The target was the bacterial endoribonuclease YbeY.

Target sequence: MITVKKLAKTPLPAIPLQPIAEAVFGSNYELSLVICGDKLSRQLNRAWRGKDRPANVLSFPLDKTMGEIFINARRIKSEAKKLNQTARARYLHLFIHGLLHLKGLDHGSRMDKQEQQLLAKWSNEKYHYRTRYRDGGDSRSRR

Starting nanobody, numbered sequentially along the chain: QVQLVESGGGLVQPGRSLRLSCAASGYDIRYFYSAWYRQAPGKQRELVASIRLVGSPKYADSVKGRFTISRDNGKNTVYLQMNSLKPEDTAVYYCNVLNGRYWGQGTQVTVSS

Computed backbone of the complex, before any changes:
């Protein structure tokens, strides 16, 4: 199941966090998602990877059934603008990327393929034409 | 540089209590997963207790109800309160943070008559 802690003030759009996590790990995985800013992200990136700069997403597998993801909300906002994407699209991408790293995938064709499959499935929920109508079981951030 | 220093181990009689401390330097424990592991002679290292940013702490069945993991953000320290100690709790206790990225040197706990 997913537990979310929002430490940053930057608002983020809703994405279907629980269904996506279940698609990757099944129902018996405990995921913590922390929405943070540059300061905490830099601390983590320095401690974990030896790099003294903010990251956009960091993933920490804790054991086979638990993991943590830290997503930098400031980076979502700035990167969405630079890539000419919605903030939702960028948030979804970083969340999926973080999940696949927790699963133990490194950069390569297997990760790229799974990433694109998940993006295609969950990006095509175009709530903007219809959308938030009910994307089913997880309009969580507003609900 | 991240360092972890465990303390509070020792020799105690069964039924007594000890409090282990894991003082962290070079990083802020407030927002991260922390865990205590132990390793008895001739056995594999086992998870004893863990604490996450949110959610309830987790405990091994063998210590549930007797041990409590906590942290003090002001002292940048994680604790393991061990009550009702048994000879079976004899082990080296290790602090772990950032998913095994950093380990302390361990502190010996011996429970013996």

None of these binders was made or tested, so all structures and binding effects are computed predictions.

The first trial paired Leu53Asn in CDR2 with Asn99Ala in CDR3. Leu53 had packed on the target's Lys5 and Val34, while Asn99 had touched target Pro61 and Leu62 and hydrogen-bonded to the Pro61 backbone. On a quick pass, the pair seemed binding-neutral in the prediction, so the starting sequence remained the working design. Asn53 formed a backbone hydrogen bond to target Glu68, and Ala99 kept only Leu62. Either the lost contacts were worth little or the new bond made up for them.

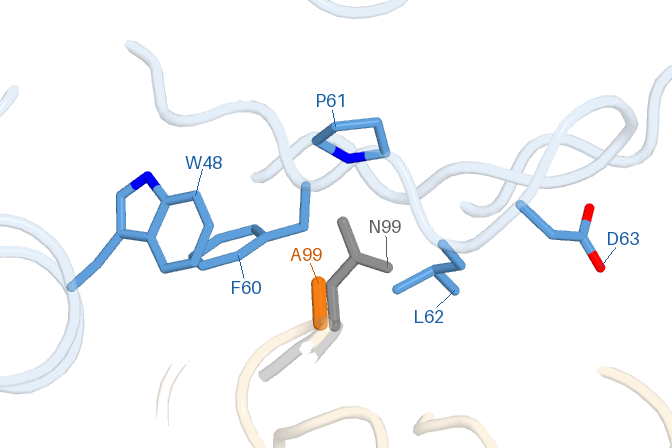
Asn99Ala, with the old side chain in gray, the new one in orange, and target residues including Pro61 and Leu62 in blue. Dashes in these pictures mark polar contacts in a single prediction; a bond that most other predictions lack is treated as absent in the text.

Next came Arg52Tyr in CDR2 with Tyr102Phe in CDR3. Arg52 had formed a salt bridge with target Glu30, hydrogen-bonded to Ser32 and leaned on Met66. Tyr102 had rested on target Ala47 and hydrogen-bonded to its backbone. What the pair did to predicted binding was weaken it, and the complex could not be modelled reliably. Losing either the arginine's charge or the tyrosine's hydroxyl could have been responsible.

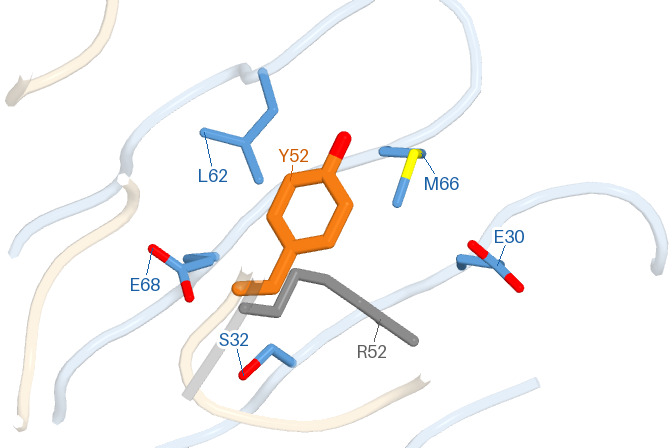
Arg52Tyr beside target Glu30, Ser32 and Met66.

Phe32Trp enlarged a CDR1 aromatic that had packed on the target's Leu44 and Phe70. What happened to computed binding was that it stayed put, and the working design kept its phenylalanine. The indole lay along the target's helix at Leu44 and Ala47 but gave up Phe70, and the binder's Asn99 stopped packing on target Pro61. It looked like an even trade.

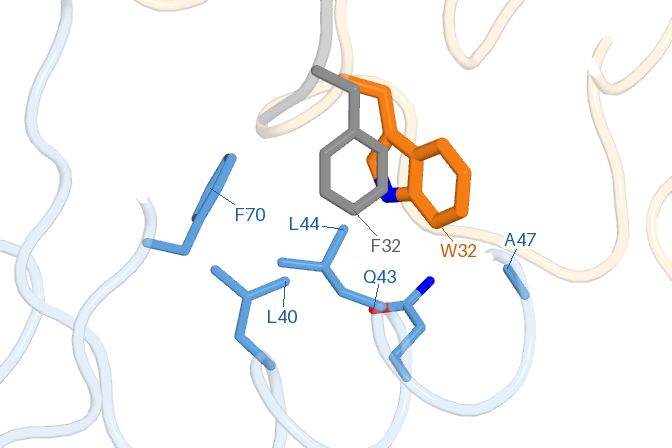
Phe32Trp with target Leu44, Ala47 and Phe70.

Phe32Ile and Tyr33His then changed neighboring CDR1 residues. Phe32 had covered target Leu44 and Phe70, and Tyr33 had covered Leu62 and Met66. At first look, the combination hurt predicted binding. No dependable binding mode emerged. Smaller side chains probably covered these nonpolar patches less well, though the blame could not be divided.

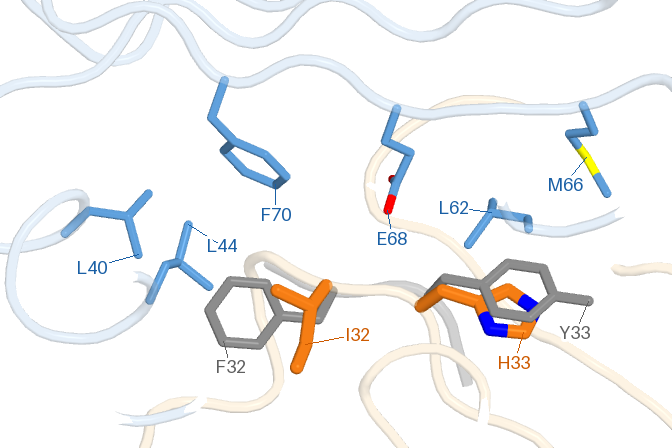
Phe32Ile and Tyr33His near target Leu44, Leu62, Met66 and Phe70.

Asp28Thr altered a CDR1 residue that only grazed the target's Gln43. Its modelled effect was to leave binding as it was, and it was not kept. Threonine made the same glancing contact, suggesting that the negative charge contributed little at this edge.

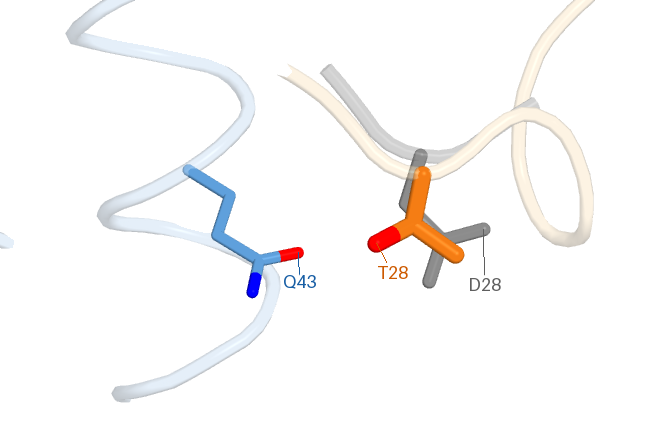
Asp28Thr next to target Gln43.

Leu53Ile reshaped the side chain lying on target Lys5 and Val34. Predicted binding held about level, so leucine stayed. Isoleucine kept Val34, exchanged Lys5 for Phe70 and made a backbone hydrogen bond to target Glu68. As with asparagine, that bond came with no net benefit.

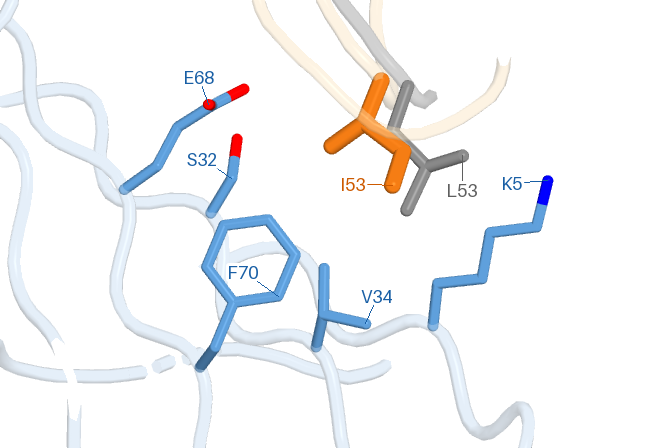
Leu53Ile among target Lys5, Val34, Glu68 and Phe70.

The following trial combined Tyr31Val in CDR1 with Leu98Ser in CDR3. Tyr31 had packed against the target's Leu7 and Leu40, and Leu98 against Ala47, Trp48 and Phe60. The quick read was that these substitutions hurt predicted binding badly. The model gave no trustworthy placement for the nanobody. Valine lacks a ring's reach and serine is small and polar, so hydrophobic packing may have suffered at either site or both.

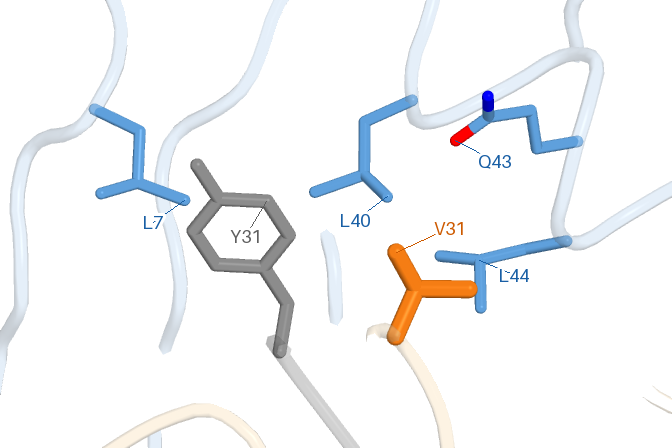
Tyr31Val facing target Leu7 and Leu40.

Arg52Leu changed, on its own, the residue that engaged target Glu30, Ser32 and Met66. What it did to computed binding was weaken it, leaving the binding geometry uncertain. Leucine can offer nonpolar surface to a methionine, but nothing to a carboxylate or hydroxyl. I took this to mean that the arginine's polar end mattered.

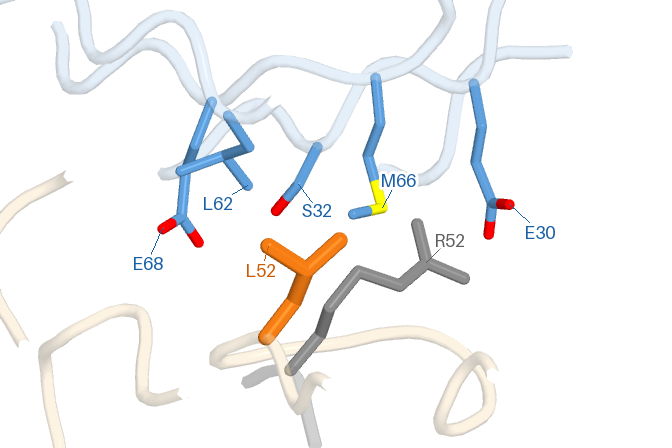
Arg52Leu with target Glu30, Ser32 and Met66.

Asn99Pro replaced the CDR3 residue that touched target Pro61 and Leu62 and bonded to the Pro61 backbone. What happened to predicted binding was that it went up, and Pro99 entered the working design. The proline gave up the hydrogen bond and packed on target Trp48 and Leu62. Its nonpolar ring probably suited these neighbors, reaching a tryptophan that alanine had not, and it may also have stiffened the loop.

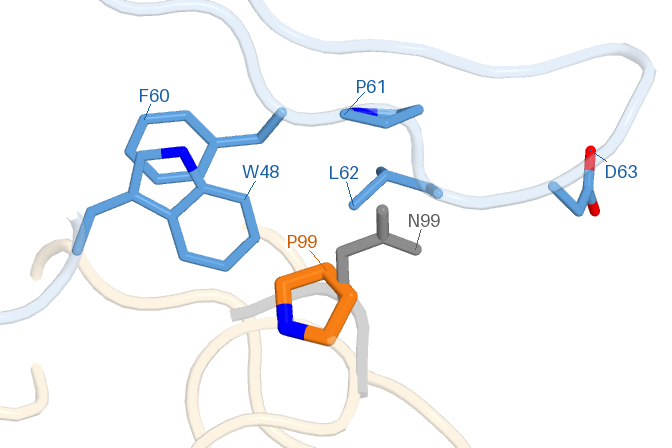
Asn99Pro among target Trp48, Pro61 and Leu62.

Phe32Trp was then tried with Pro99 in place, where Phe32 packed only on target Leu44. On a quick pass it helped modelled binding, and it was carried forward. Trp32 added target Ala47, while the binder's Pro99 gained target Phe60 and Arg52 recovered its hydrogen bond to target Ser32. This time there was no Phe70 contact to surrender, which may explain why the same substitution fared differently.

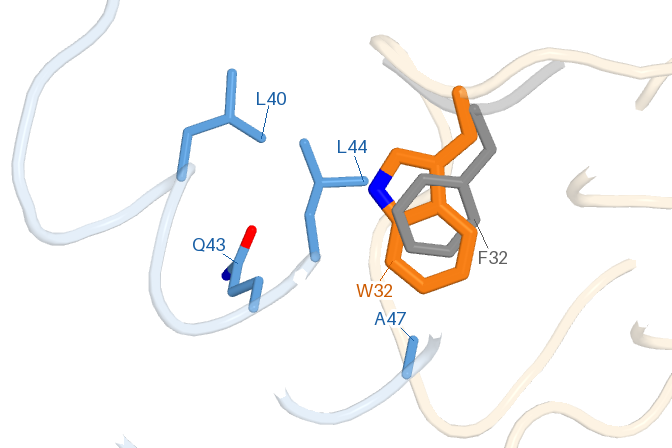
Phe32Trp against target Leu44 and Ala47.

Ser34Lys in CDR1 was tested together with Leu53Val. Ser34 had no lasting contact with the target, and Leu53 now touched target Lys5, Leu7 and Val34. What the pair did to predicted binding was strengthen it, so both joined the working design. Lys34 also made no consistent contact. Val53 packed on target Val34, Glu68 and Phe70, with a backbone hydrogen bond to Glu68.

CDR1 also closed around target Gln43: Tyr27 moved onto it from target Arg46, and both Trp32 and the Asp28 backbone hydrogen-bonded to it. The nanobody may have seated better overall, but neither substitution was tried alone, so neither could take the credit.

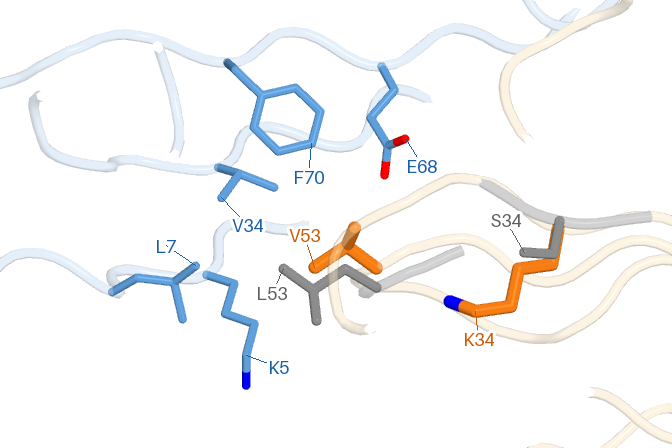
Leu53Val and Ser34Lys, with target Val34, Glu68 and Phe70.

Tyr31Thr shortened the side chain spanning the target's Leu7 and Leu40. Computed binding went down sharply. Threonine kept Leu40 but lost Leu7, and Tyr27's packing on target Gln43 disappeared along with the hydrogen bonds from Asp28 and Trp32. The ring probably both bridged the leucines and positioned CDR1, which would also fit the earlier trial containing valine here.

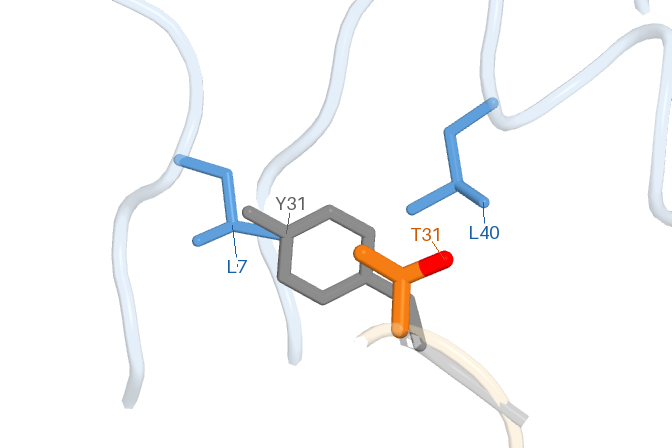
Tyr31Thr with target Leu7 and Leu40.

Arg52His revisited the arginine, which now paired with target Glu30, bonded to Ser32 and lay across Leu62 and Met66. The prediction had it hurting binding severely, with no convincing docked arrangement. Histidine is polar, but shorter and mostly uncharged at neutral pH. Together with the leucine and tyrosine trials, this suggested a need for both length and positive charge.

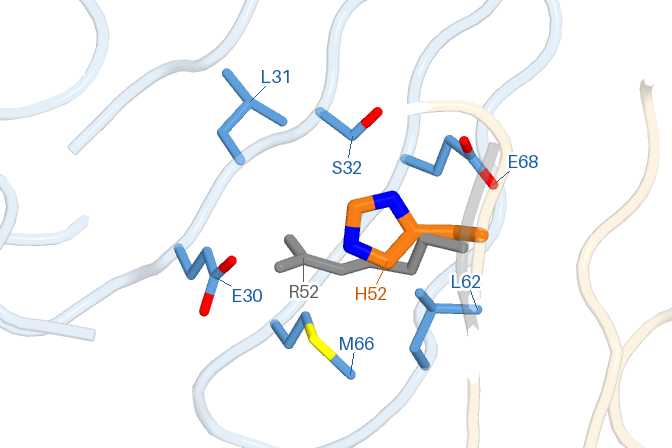
Arg52His near target Glu30, Ser32, Leu62 and Met66.

Tyr33Met swapped a ring resting on target Leu62 for a flexible chain. Its effect was to weaken predicted binding greatly. Methionine still touched Leu62, so the local contacts did not explain the drop. However, CDR1 lost the same interactions with target Gln43 as it had with Tyr31Thr, hinting that Tyr33 helped hold the loop in place.

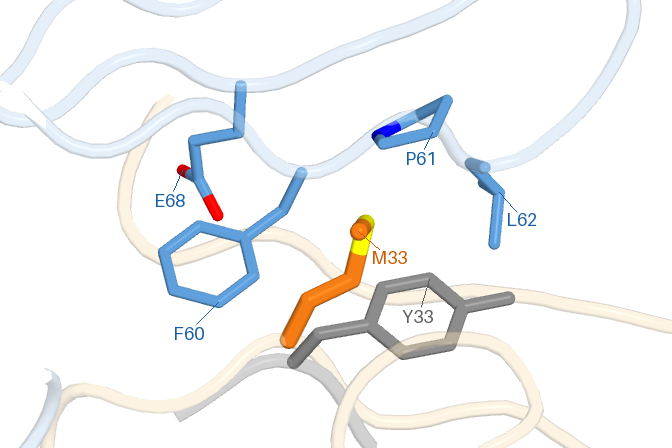
Tyr33Met beside target Leu62.

Arg101Asn changed a CDR3 residue that lay on the target's Trp48 and hydrogen-bonded to the Ala47 backbone. What happened to modelled binding was that it fell steeply. Asparagine made no sustained contact. Although Pro99 picked up target Leu44, Leu98 came off target Ala47 and Trp48, and Trp32 stopped packing on target Gln43. Arginine can lie across an indole while donating a hydrogen bond, and asparagine was probably too short for that job.

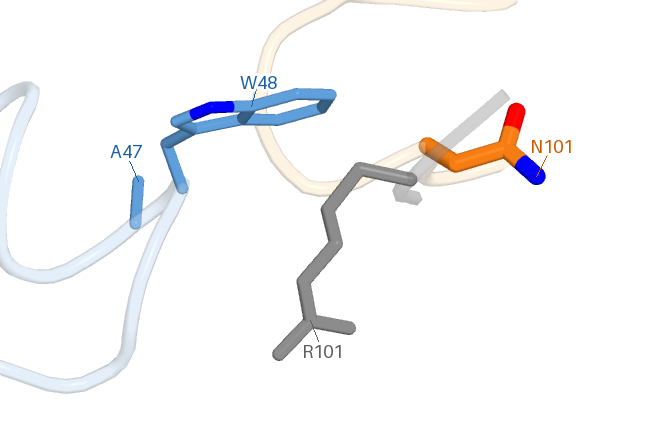
Arg101Asn with target Ala47 and Trp48.

Val54Gln in CDR2 was paired with Tyr102Glu. Val54 had packed on target Thr3, Lys5 and Ser32, with a backbone hydrogen bond to Ser32, while Tyr102 had held on to target Ala47. At first look, the pair hurt predicted binding. Gln54 hydrogen-bonded to Thr3 and Ser32 and kept Lys5, but Glu102 lost steady contact.

Elsewhere, Tyr27 gained target Arg46 and Ala47, and Pro99 exchanged target Leu62 for Leu44. Arg52 lost its bond to target Ser32, and Leu98 left Ala47. The glutamine's polar contacts apparently did not cover these losses, although its separate effect remained unknown.

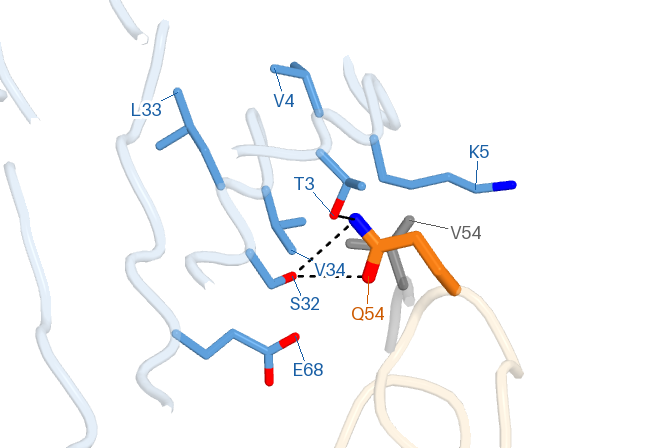
Val54Gln near target Thr3, Lys5 and Ser32.

Val53Phe and Val54Asn replaced adjacent valines on the target's strands. Val53 had contacted target Val34, Glu68 and Phe70, and Val54 had contacted Thr3, Lys5 and Ser32. What they did to computed binding was weaken it greatly. Phe53 kept Val34 and the backbone bond to Glu68, but otherwise packed on Lys5 and Ser32, while Asn54 merely brushed Thr3. Tyr27 gained target Ala47, and Asp28 lost its bond to target Gln43. The bulky ring may have crowded its neighbor, or asparagine may simply have packed poorly.

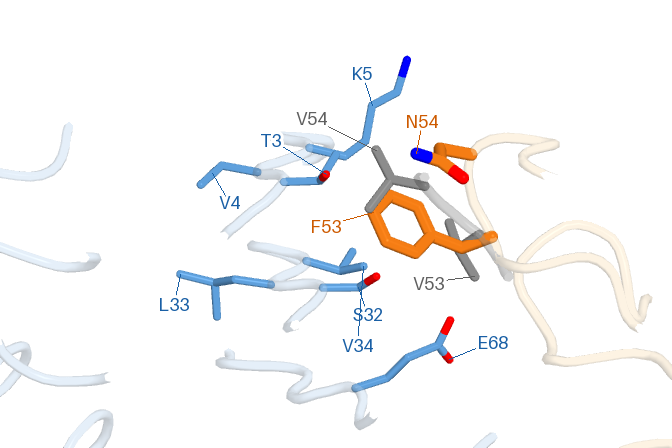
Val53Phe and Val54Asn over target Thr3, Lys5, Ser32 and Val34.

Tyr102Gln changed only the residue that packed on target Ala47 and bonded to its backbone. With it, predicted binding went down. Like glutamate, glutamine found no stable partner. Arg101 shifted its hydrogen bond from the target's Ala47 backbone to that of Trp48, Pro99 lost target Phe60, and Tyr27 gained Ala47. A rigid ring presenting a hydroxyl probably suited this spot, consistent with the earlier trials that removed the ring or the hydroxyl.

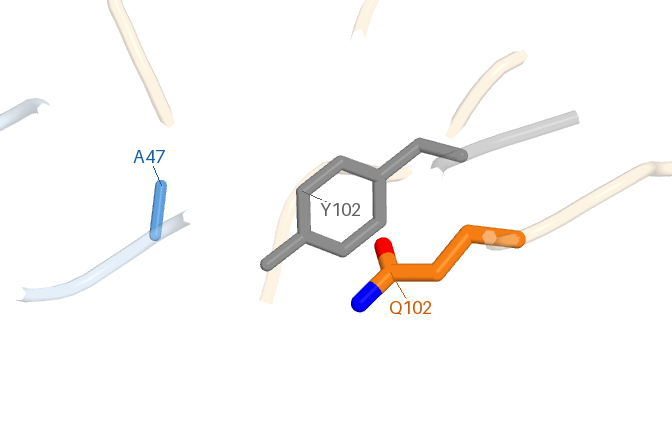
Tyr102Gln next to target Ala47.

The best design overall carried Phe32Trp, Ser34Lys, Leu53Val and Asn99Pro. It was predicted to bind far better than the starting nanobody, and its interface was modelled with confidence.

Final sequence: QVQLVESGGGLVQPGRSLRLSCAASGYDIRYWYKAWYRQAPGKQRELVASIRVVGSPKYADSVKGRFTISRDNGKNTVYLQMNSLKPEDTAVYYCNVLPGRYWGQGTQVTVSS

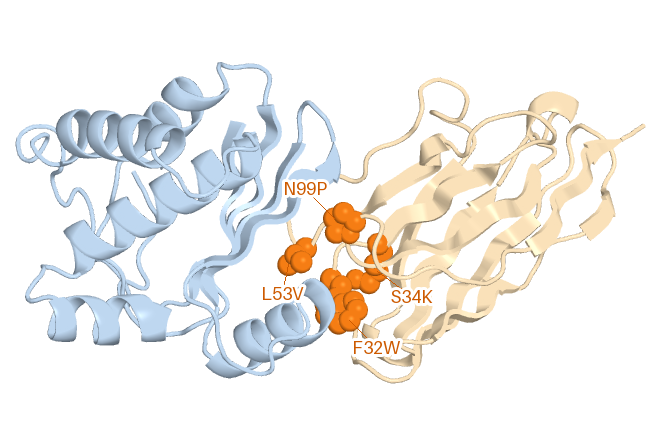
The final complex, with the target in pale blue, the binder in pale orange and the side chains that differ from the start as orange spheres.

Taken together, the predictions favored aromatic rings across CDR1: Tyr31 spanning target Leu7 and Leu40, Tyr33 on target Leu62 and, once Pro99 was present, Trp32 along target Gln43, Leu44 and Ala47. In CDR2 they favored the long, positive Arg52 against target Glu30 and Ser32. Compact valines at 53 and 54 suited the strands, though that evidence came from paired substitutions, as did the case for Lys34. In CDR3 they favored nonpolar Leu98 and Pro99 against target Trp48 and Phe60, with Arg101 and Tyr102 bonding to the target's Ala47 backbone.

The changes to avoid, by these predictions, were replacing either arginine, removing the rings at 31, 33 or 102, and combining a bulky residue at 53 with a small polar one at 54. New hydrogen bonds did not reliably raise predicted binding, and the favored designs were those that kept the arginine contacts while fitting closely against the target's nonpolar patches.